# Side-chain changes in a minibinder against a Uma2 family endonuclease

Target, a Uma2 family endonuclease from Cytophagales: MEAVVELPDYEAERGKPIPSKNHAIIQSNLLVELTLNYRGTYQFLSEISLENPRAVPDVAIFSPMPYDPLHDEVRLNQIPLGVIEIMSPSQTQDELIDKAEAYFQAGVQSYWLVNPVFRIVHILHSRDEYTNVTEGTLTDSRLNISLPLANLFQ

Starting minibinder, 90 residues: GKKELFEAETENLKVIYSRKAKAFKLINKDGKPSKPIRLGSFEETLKSMPIERVVSIMADRMEDELKELGVSKEDFKEAAREIAEEILAE

This is the structural model for those sequences.
Amino acid sequence: MEAVVELPDYEAERGKPIPSKNHAIIQSNLLVELTLNYRGTYQFLSEISLENPRAVPDVAIFSPMPYDPLHDEVRLNQIPLGVIEIMSPSQTQDELIDKAEAYFQAGVQSYWLVNPVFRIVHILHSRDEYTNVTEGTLTDSRLNISLPLANLFQ
Amino acid sequence: GKKELFEAETENLKVIYSRKAKAFKLINKDGKPSKPIRLGSFEETLKSMPIERVVSIMADRMEDELKELGVSKEDFKEAAREIAEEILAE
Repeated sequence: MEAVVELPDYEAERGKPIPSKNHAIIQSNLLVELTLNYRGTYQFLSEISLENPRAVPDVAIFSPMPYDPLHDEVRLNQIPLGVIEIMSPSQTQDELIDKAEAYFQAGVQSYWLVNPVFRIVHILHSRDEYTNVTEGTLTDSRLNISLPLANLFQ
Repeated sequence: GKKELFEAETENLKVIYSRKAKAFKLINKDGKPSKPIRLGSFEETLKSMPIERVVSIMADRMEDELKELGVSKEDFKEAAREIAEEILAE
């Protein structure tokens, strides 16, 4: 039987819109800030597919993991310690907080919701436990991560 | 039930916010409308940030729409402030 190879629909696999320029800038700034300061303590992955919940977060935070050219994985079964999502302007906060519940049920400890329009980061440890960072230093007390908020929005 | 539409008007600008659509529409004194401007986090941001910062950021974000309508950022901020105050008073 001949199978027509269909490439995955990027938006369908991610469950969210194609990233904009500003989304990509913020995602790059996040990875730089986090990796430069926390390499060795955490591994930060972008564009990684997760099995549980079935999702592709913008950034996932894991315990250290080695680069292994002989043993690679597509779609990780490991549950991240934290997840970071960057809003598009069309998305609502309620929609993304509803998605956070699936991550918390799977065992994720921290969920960061980045709002590019208003330059805020919401850090959630459960649906109802959150901190809003509007200026100064962003601190996730659960994961013991801190970074200057302004460095994300440059 | 909860109010769905919020309106405020200055001499030069009418601003309408739809809670269901999470979007703003601007209408100048000649009746020319903007395209809908989606800001899905507007109401929640009001809980985290002073109104003046919220409306100033919004005015900067909408600069092109305001220029096309021939209205000032101050006209927008005045109207948006009224809408924000009404939402927070619920």

The site on the target combines hydrophobic V117, F118 and I120, a mostly polar stretch from P89 to D94, and an edge formed by N132 and T134. The binder meets it mainly with helices 1 and 2 and nearby loops.

All structures and binding effects here are computed, not measured. Each variant is compared with the parent sequence, meaning the best design up to that point.

## S48->I

Q: Binder S48, in helix 1, rests against target N132 and hydrogen-bonds to it. What does isoleucine do here?

A: It is predicted to boost binding greatly, and joins the parent sequence. I48 gives up the hydrogen bond but still touches target N132 and reaches I120. The added hydrophobic contact probably outweighs the lost bond.

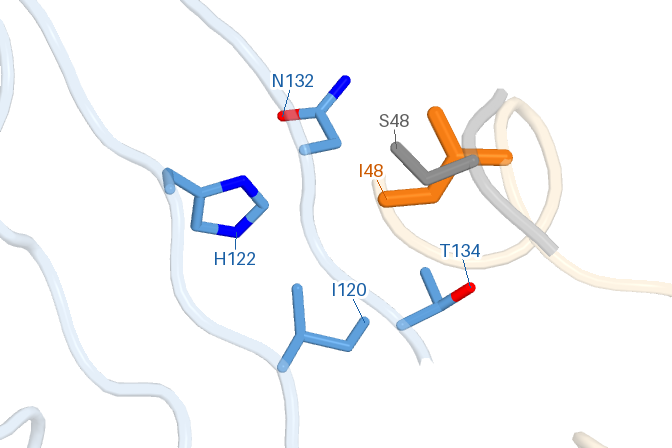
S48->I is shown with the old side chain in gray, the new one in orange, and target I120, H122, N132 and T134 in blue. Each close-up shows one of several predicted models, with close polar atoms joined by dashes; the text follows the consensus of the predictions, so the two can differ.

## L39->S

Q: Binder L39 lies in a loop, against target V117. How does serine compare?

A: Predicted affinity is much lower, so leucine stays. S39 only grazes target F118. Despite new contacts elsewhere, hydrogen bonds from binder G40 to target P89 and from binder S41 to target N115 disappear, suggesting that leucine's fit positions the loop.

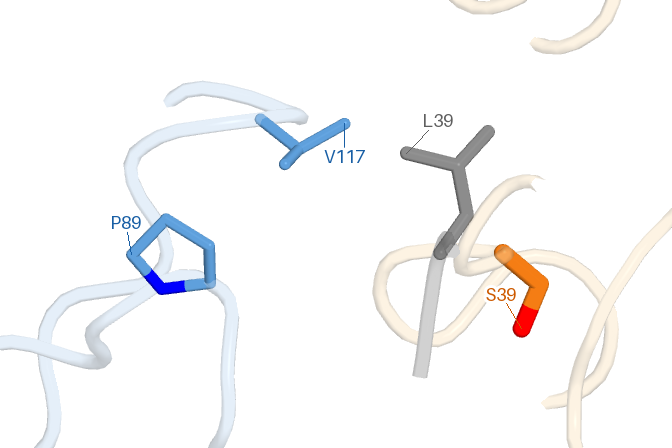
L39->S appears beside target P89 and V117.

## E44->L

Q: Binder E44, in helix 1, touches target Q93 and sits near the like charge of D94. What follows from a change to leucine?

A: The change is computed to be strongly unfavorable and is dropped. L44 contacts target M87, Q93 and L96, but the binder shifts, losing its backbone hydrogen bond with target P89 and the contact between its I48 and target I120. The rearrangement may cost more than the new contacts return.

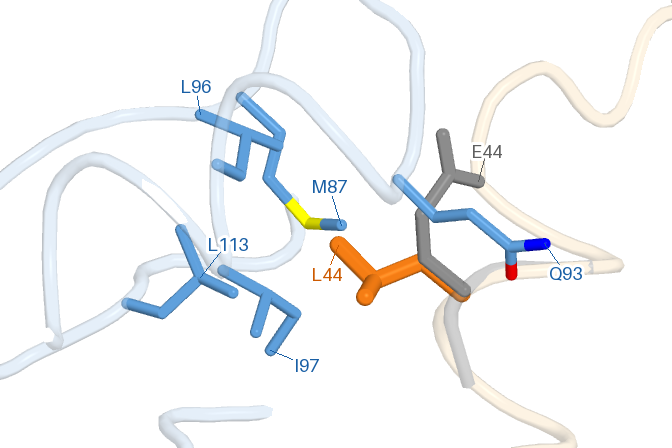
E44->L is shown near target M87, Q93 and L96, with the old binder overlaid on the new pose.

## F42->M

Q: Binder F42, in helix 1, makes only glancing contact with target F118. What is the effect of methionine?

A: Predicted affinity decreases sharply, and phenylalanine remains. The variant cannot be placed reliably on the target, so contacts offer no explanation. F42 may support the binder's own fold.

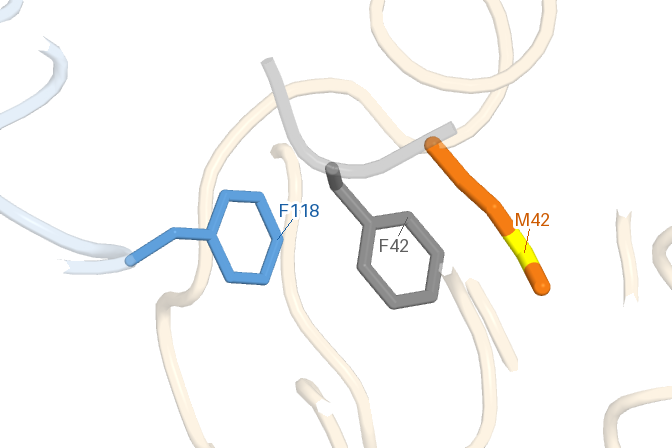
F42->M is drawn with target F118.

## M49->R

Q: Binder loop residue M49 lies against target I120 and T134. How does arginine fare?

A: It is predicted to diminish binding greatly and is not kept. R49 retains both contacts and hydrogen-bonds to the target backbone at F118, R119 and T134, while binder R53 loses its own bond to T134. Competition between the arginines, or the cost of partly burying a charge, could be responsible.

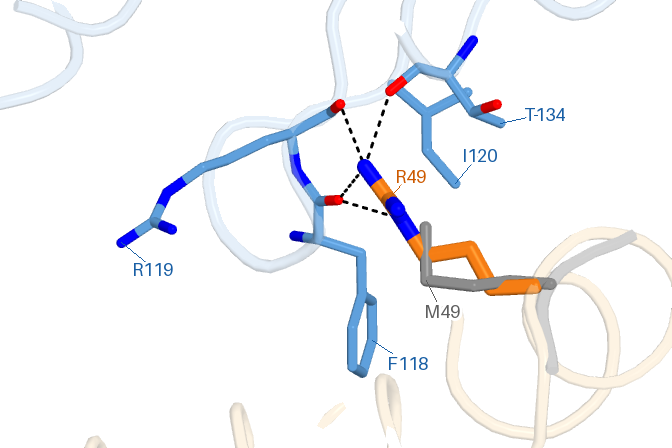
M49->R appears with target F118, R119, I120 and T134.

## F42->R

Q: What if binder F42, which just brushes target F118, becomes arginine?

A: Predicted affinity is far lower, so the parent sequence stands. R42 forms a salt bridge with target D94 and a backbone hydrogen bond to Q93, but the binder moves, losing its loop contacts with target V117 and the P89 backbone. Both replacements of F42 fit the idea that its ring helps maintain the binding geometry.

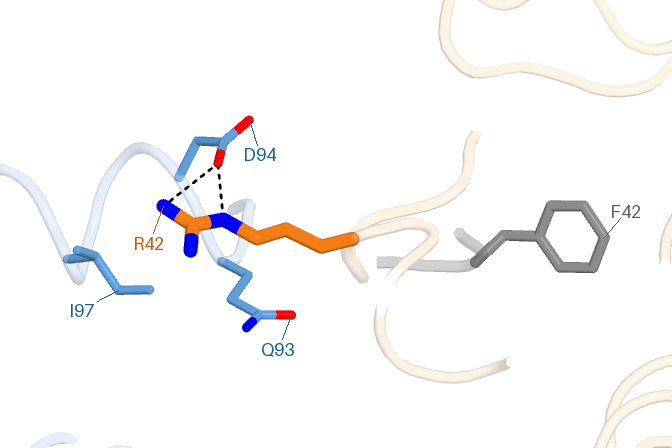
F42->R is shown near target Q93, D94 and I97, with the old binder superimposed on the new pose.

## I57->L

Q: Binder I57, in helix 2, leans on target F118. What happens with its isomer, leucine?

A: Predicted affinity increases, and the change is carried forward. L57 touches target R119 as well as F118, and binder E44 is no longer close to target D94. Branching farther from the backbone probably extends the packing, and leucine also generally suits helices better.

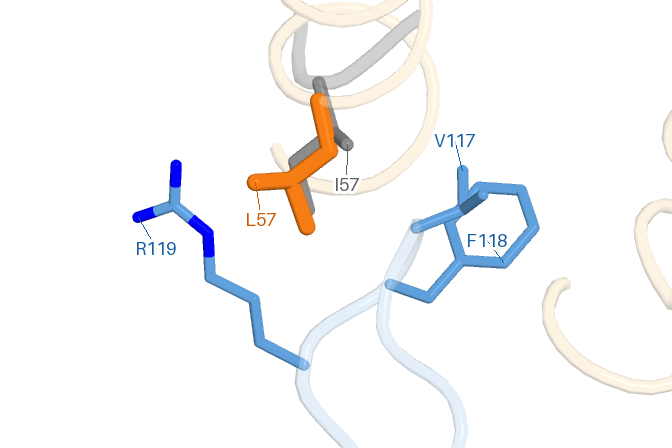
I57->L is drawn beside target V117, F118 and R119.

## R53->H

Q: Binder R53, in helix 2, hydrogen-bonds to the backbone of target T134. How does histidine compare?

A: It is computed to be highly unfavorable, so arginine stays. H53 makes no lasting contact with the target, probably because it is too short to reach that backbone.

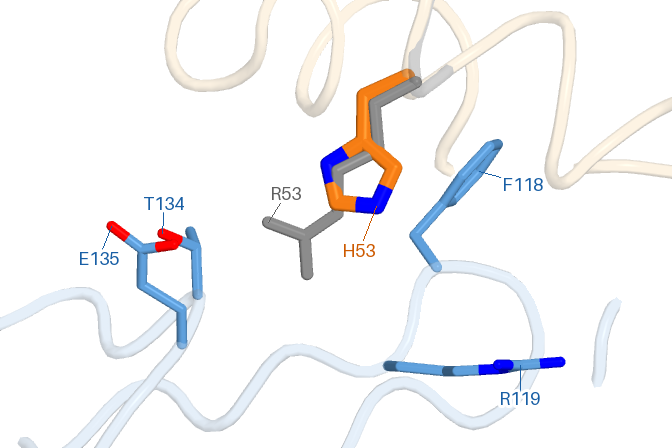
R53->H appears with target F118, R119, T134 and E135.

## R53->Q/R61->V

Q: In binder helix 2, R53 bonds to the target's T134 backbone and R61 touches target V117. What do glutamine at 53 and valine at 61 do together?

A: Predicted affinity is lower, and neither is kept. Q53 has no stable partner on the target, while V61 still touches V117. The lost hydrogen bond is a plausible cause, as with histidine, although this variant does not separate the changes.

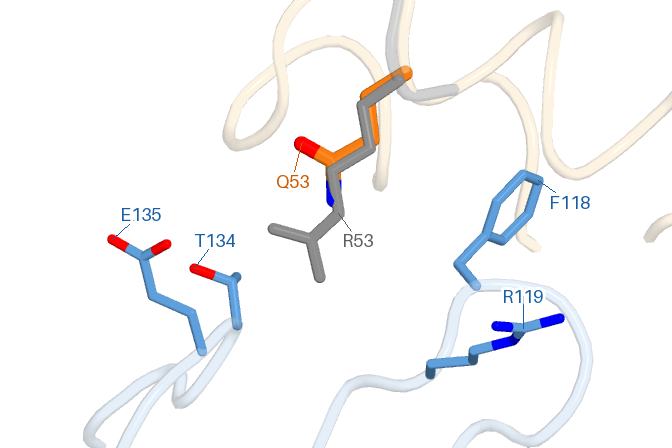
R53->Q is shown with target F118, R119, T134 and E135.

## L57->F/R61->Y

Q: Binder L57 contacts target F118 and R119, and binder R61 contacts target V117. What comes of placing phenylalanine at 57 and tyrosine at 61?

A: The pair is computed to be favorable, and both enter the parent sequence. F57 keeps leucine's partners, Y61 covers target P89 as well as V117, and binder L39 now meets target F118. Binder E44 is again near target D94. The rings probably cover the hydrophobic surface more fully, but neither can be credited alone.

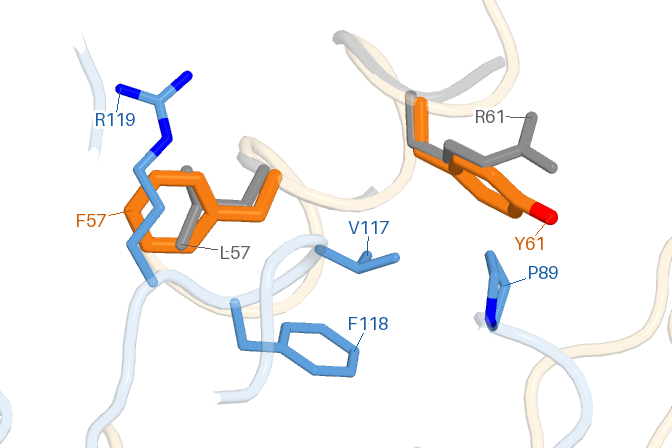
L57->F/R61->Y is drawn with target P89, V117, F118 and R119.

## M58->V

Q: Binder M58, in helix 2, sits against target F118. What does the shorter valine do?

A: Predicted affinity is about the same, and the parent sequence retains methionine. V58 still reaches target F118, so a smaller hydrophobic side chain appears sufficient.

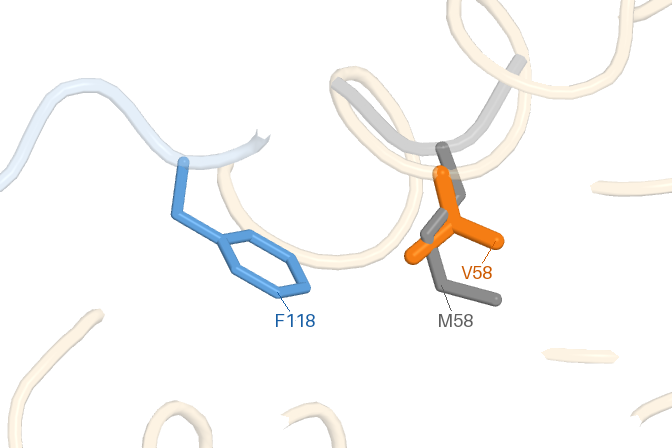
M58->V appears next to target F118.

## L39->W

Q: Binder L39 now touches target V117 and F118. How does tryptophan fare in this loop?

A: Predicted affinity decreases steeply, and the change is discarded. W39 keeps both partners and adds target P89, so the contacts do not explain the result. The bulky ring may strain the loop.

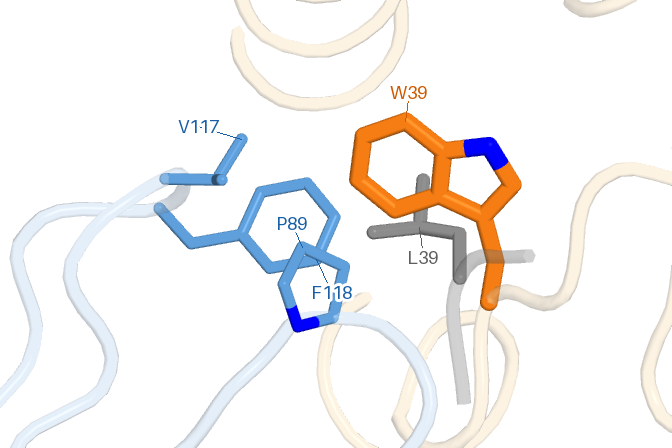
L39->W is shown with target P89, V117 and F118.

## E44->D

Q: Binder E44 contacts target Q93, close to negatively charged D94. What is the effect of shortening it to aspartate?

A: The change is computed to be roughly neutral, so glutamate remains. D44 still touches target Q93 and is no longer near D94, which suggests that the repulsion costs little.

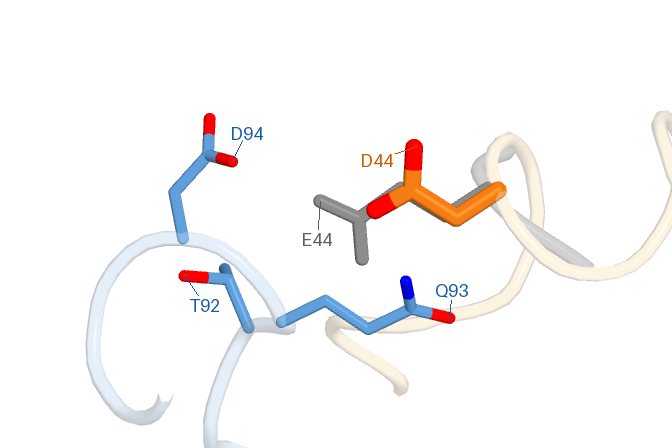
E44->D is drawn beside target T92, Q93 and D94.

## L39->V/F57->W

Q: Binder L39 meets target V117 and F118, while binder F57 meets target F118 and R119. What happens with valine at 39 and tryptophan at 57?

A: Together they are predicted to diminish binding, and neither is adopted. V39 touches target F118 but loses V117, while W57 keeps the same partners. A poorer fit at 39 would agree with the other variants there, though tryptophan may also contribute.

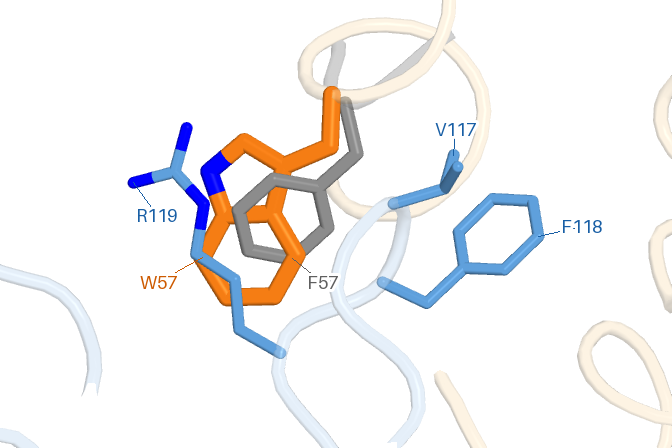
F57->W appears with target V117, F118 and R119.

## L39->M/T45->M

Q: Binder L39 lies against target V117 and F118, and binder T45, in helix 1, also touches F118. How does methionine at both positions compare?

A: Predicted affinity is much lower, leaving the parent sequence unchanged. M39 keeps leucine's partners and M45 adds target I120, but binder I48 loses I120 and binder M49 loses target T134. M45 may crowd its neighbors, or flexible M39 may support the loop less well.

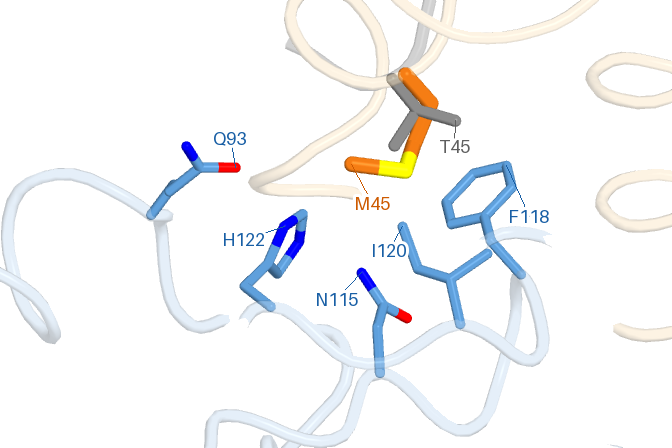
T45->M is shown among target Q93, N115, F118, I120 and H122.

## The resulting design

The best design overall carries S48->I/I57->F/R61->Y: GKKELFEAETENLKVIYSRKAKAFKLINKDGKPSKPIRLGSFEETLKIMPIERVVSFMADYMEDELKELGVSKEDFKEAAREIAEEILAE

Its predicted affinity is far higher than that of the starting design, and its interface is modelled with confidence.

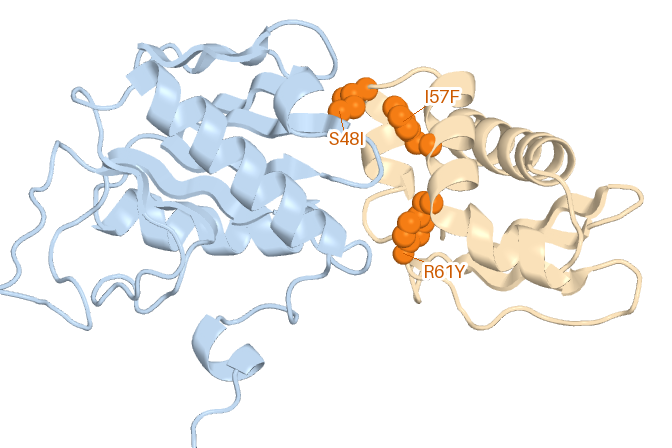
The final complex shows the target in pale blue and the binder in pale orange, with side chains that differ from the start as orange spheres.

## What this target wants from a binder

The predictions favor hydrophobic coverage of target V117, F118 and I120. Binder I48 and M49 cover I120, while binder L39, T45, V54, F57 and M58 surround F118. Aromatic residues at binder positions 57 and 61 are favored as a pair, with Y61 spanning target P89 and V117. Binder position 39 does best with leucine, whereas 58 also accepts valine and 44 accepts either acidic residue.

Around this patch, the favored designs keep hydrogen bonds from binder G40 to the target's P89 backbone, from binder S41 to target N115, and from the long side chain of binder R53 to the target's T134 backbone. They also retain binder F42, despite its minimal contact.

On the binder, the predictions argue against a very small or very bulky residue at 39, arginine at 42 or 49, leucine at 44 and a shorter side chain at 53. Extra contacts tend not to raise predicted affinity when they shift the binder or displace existing interactions.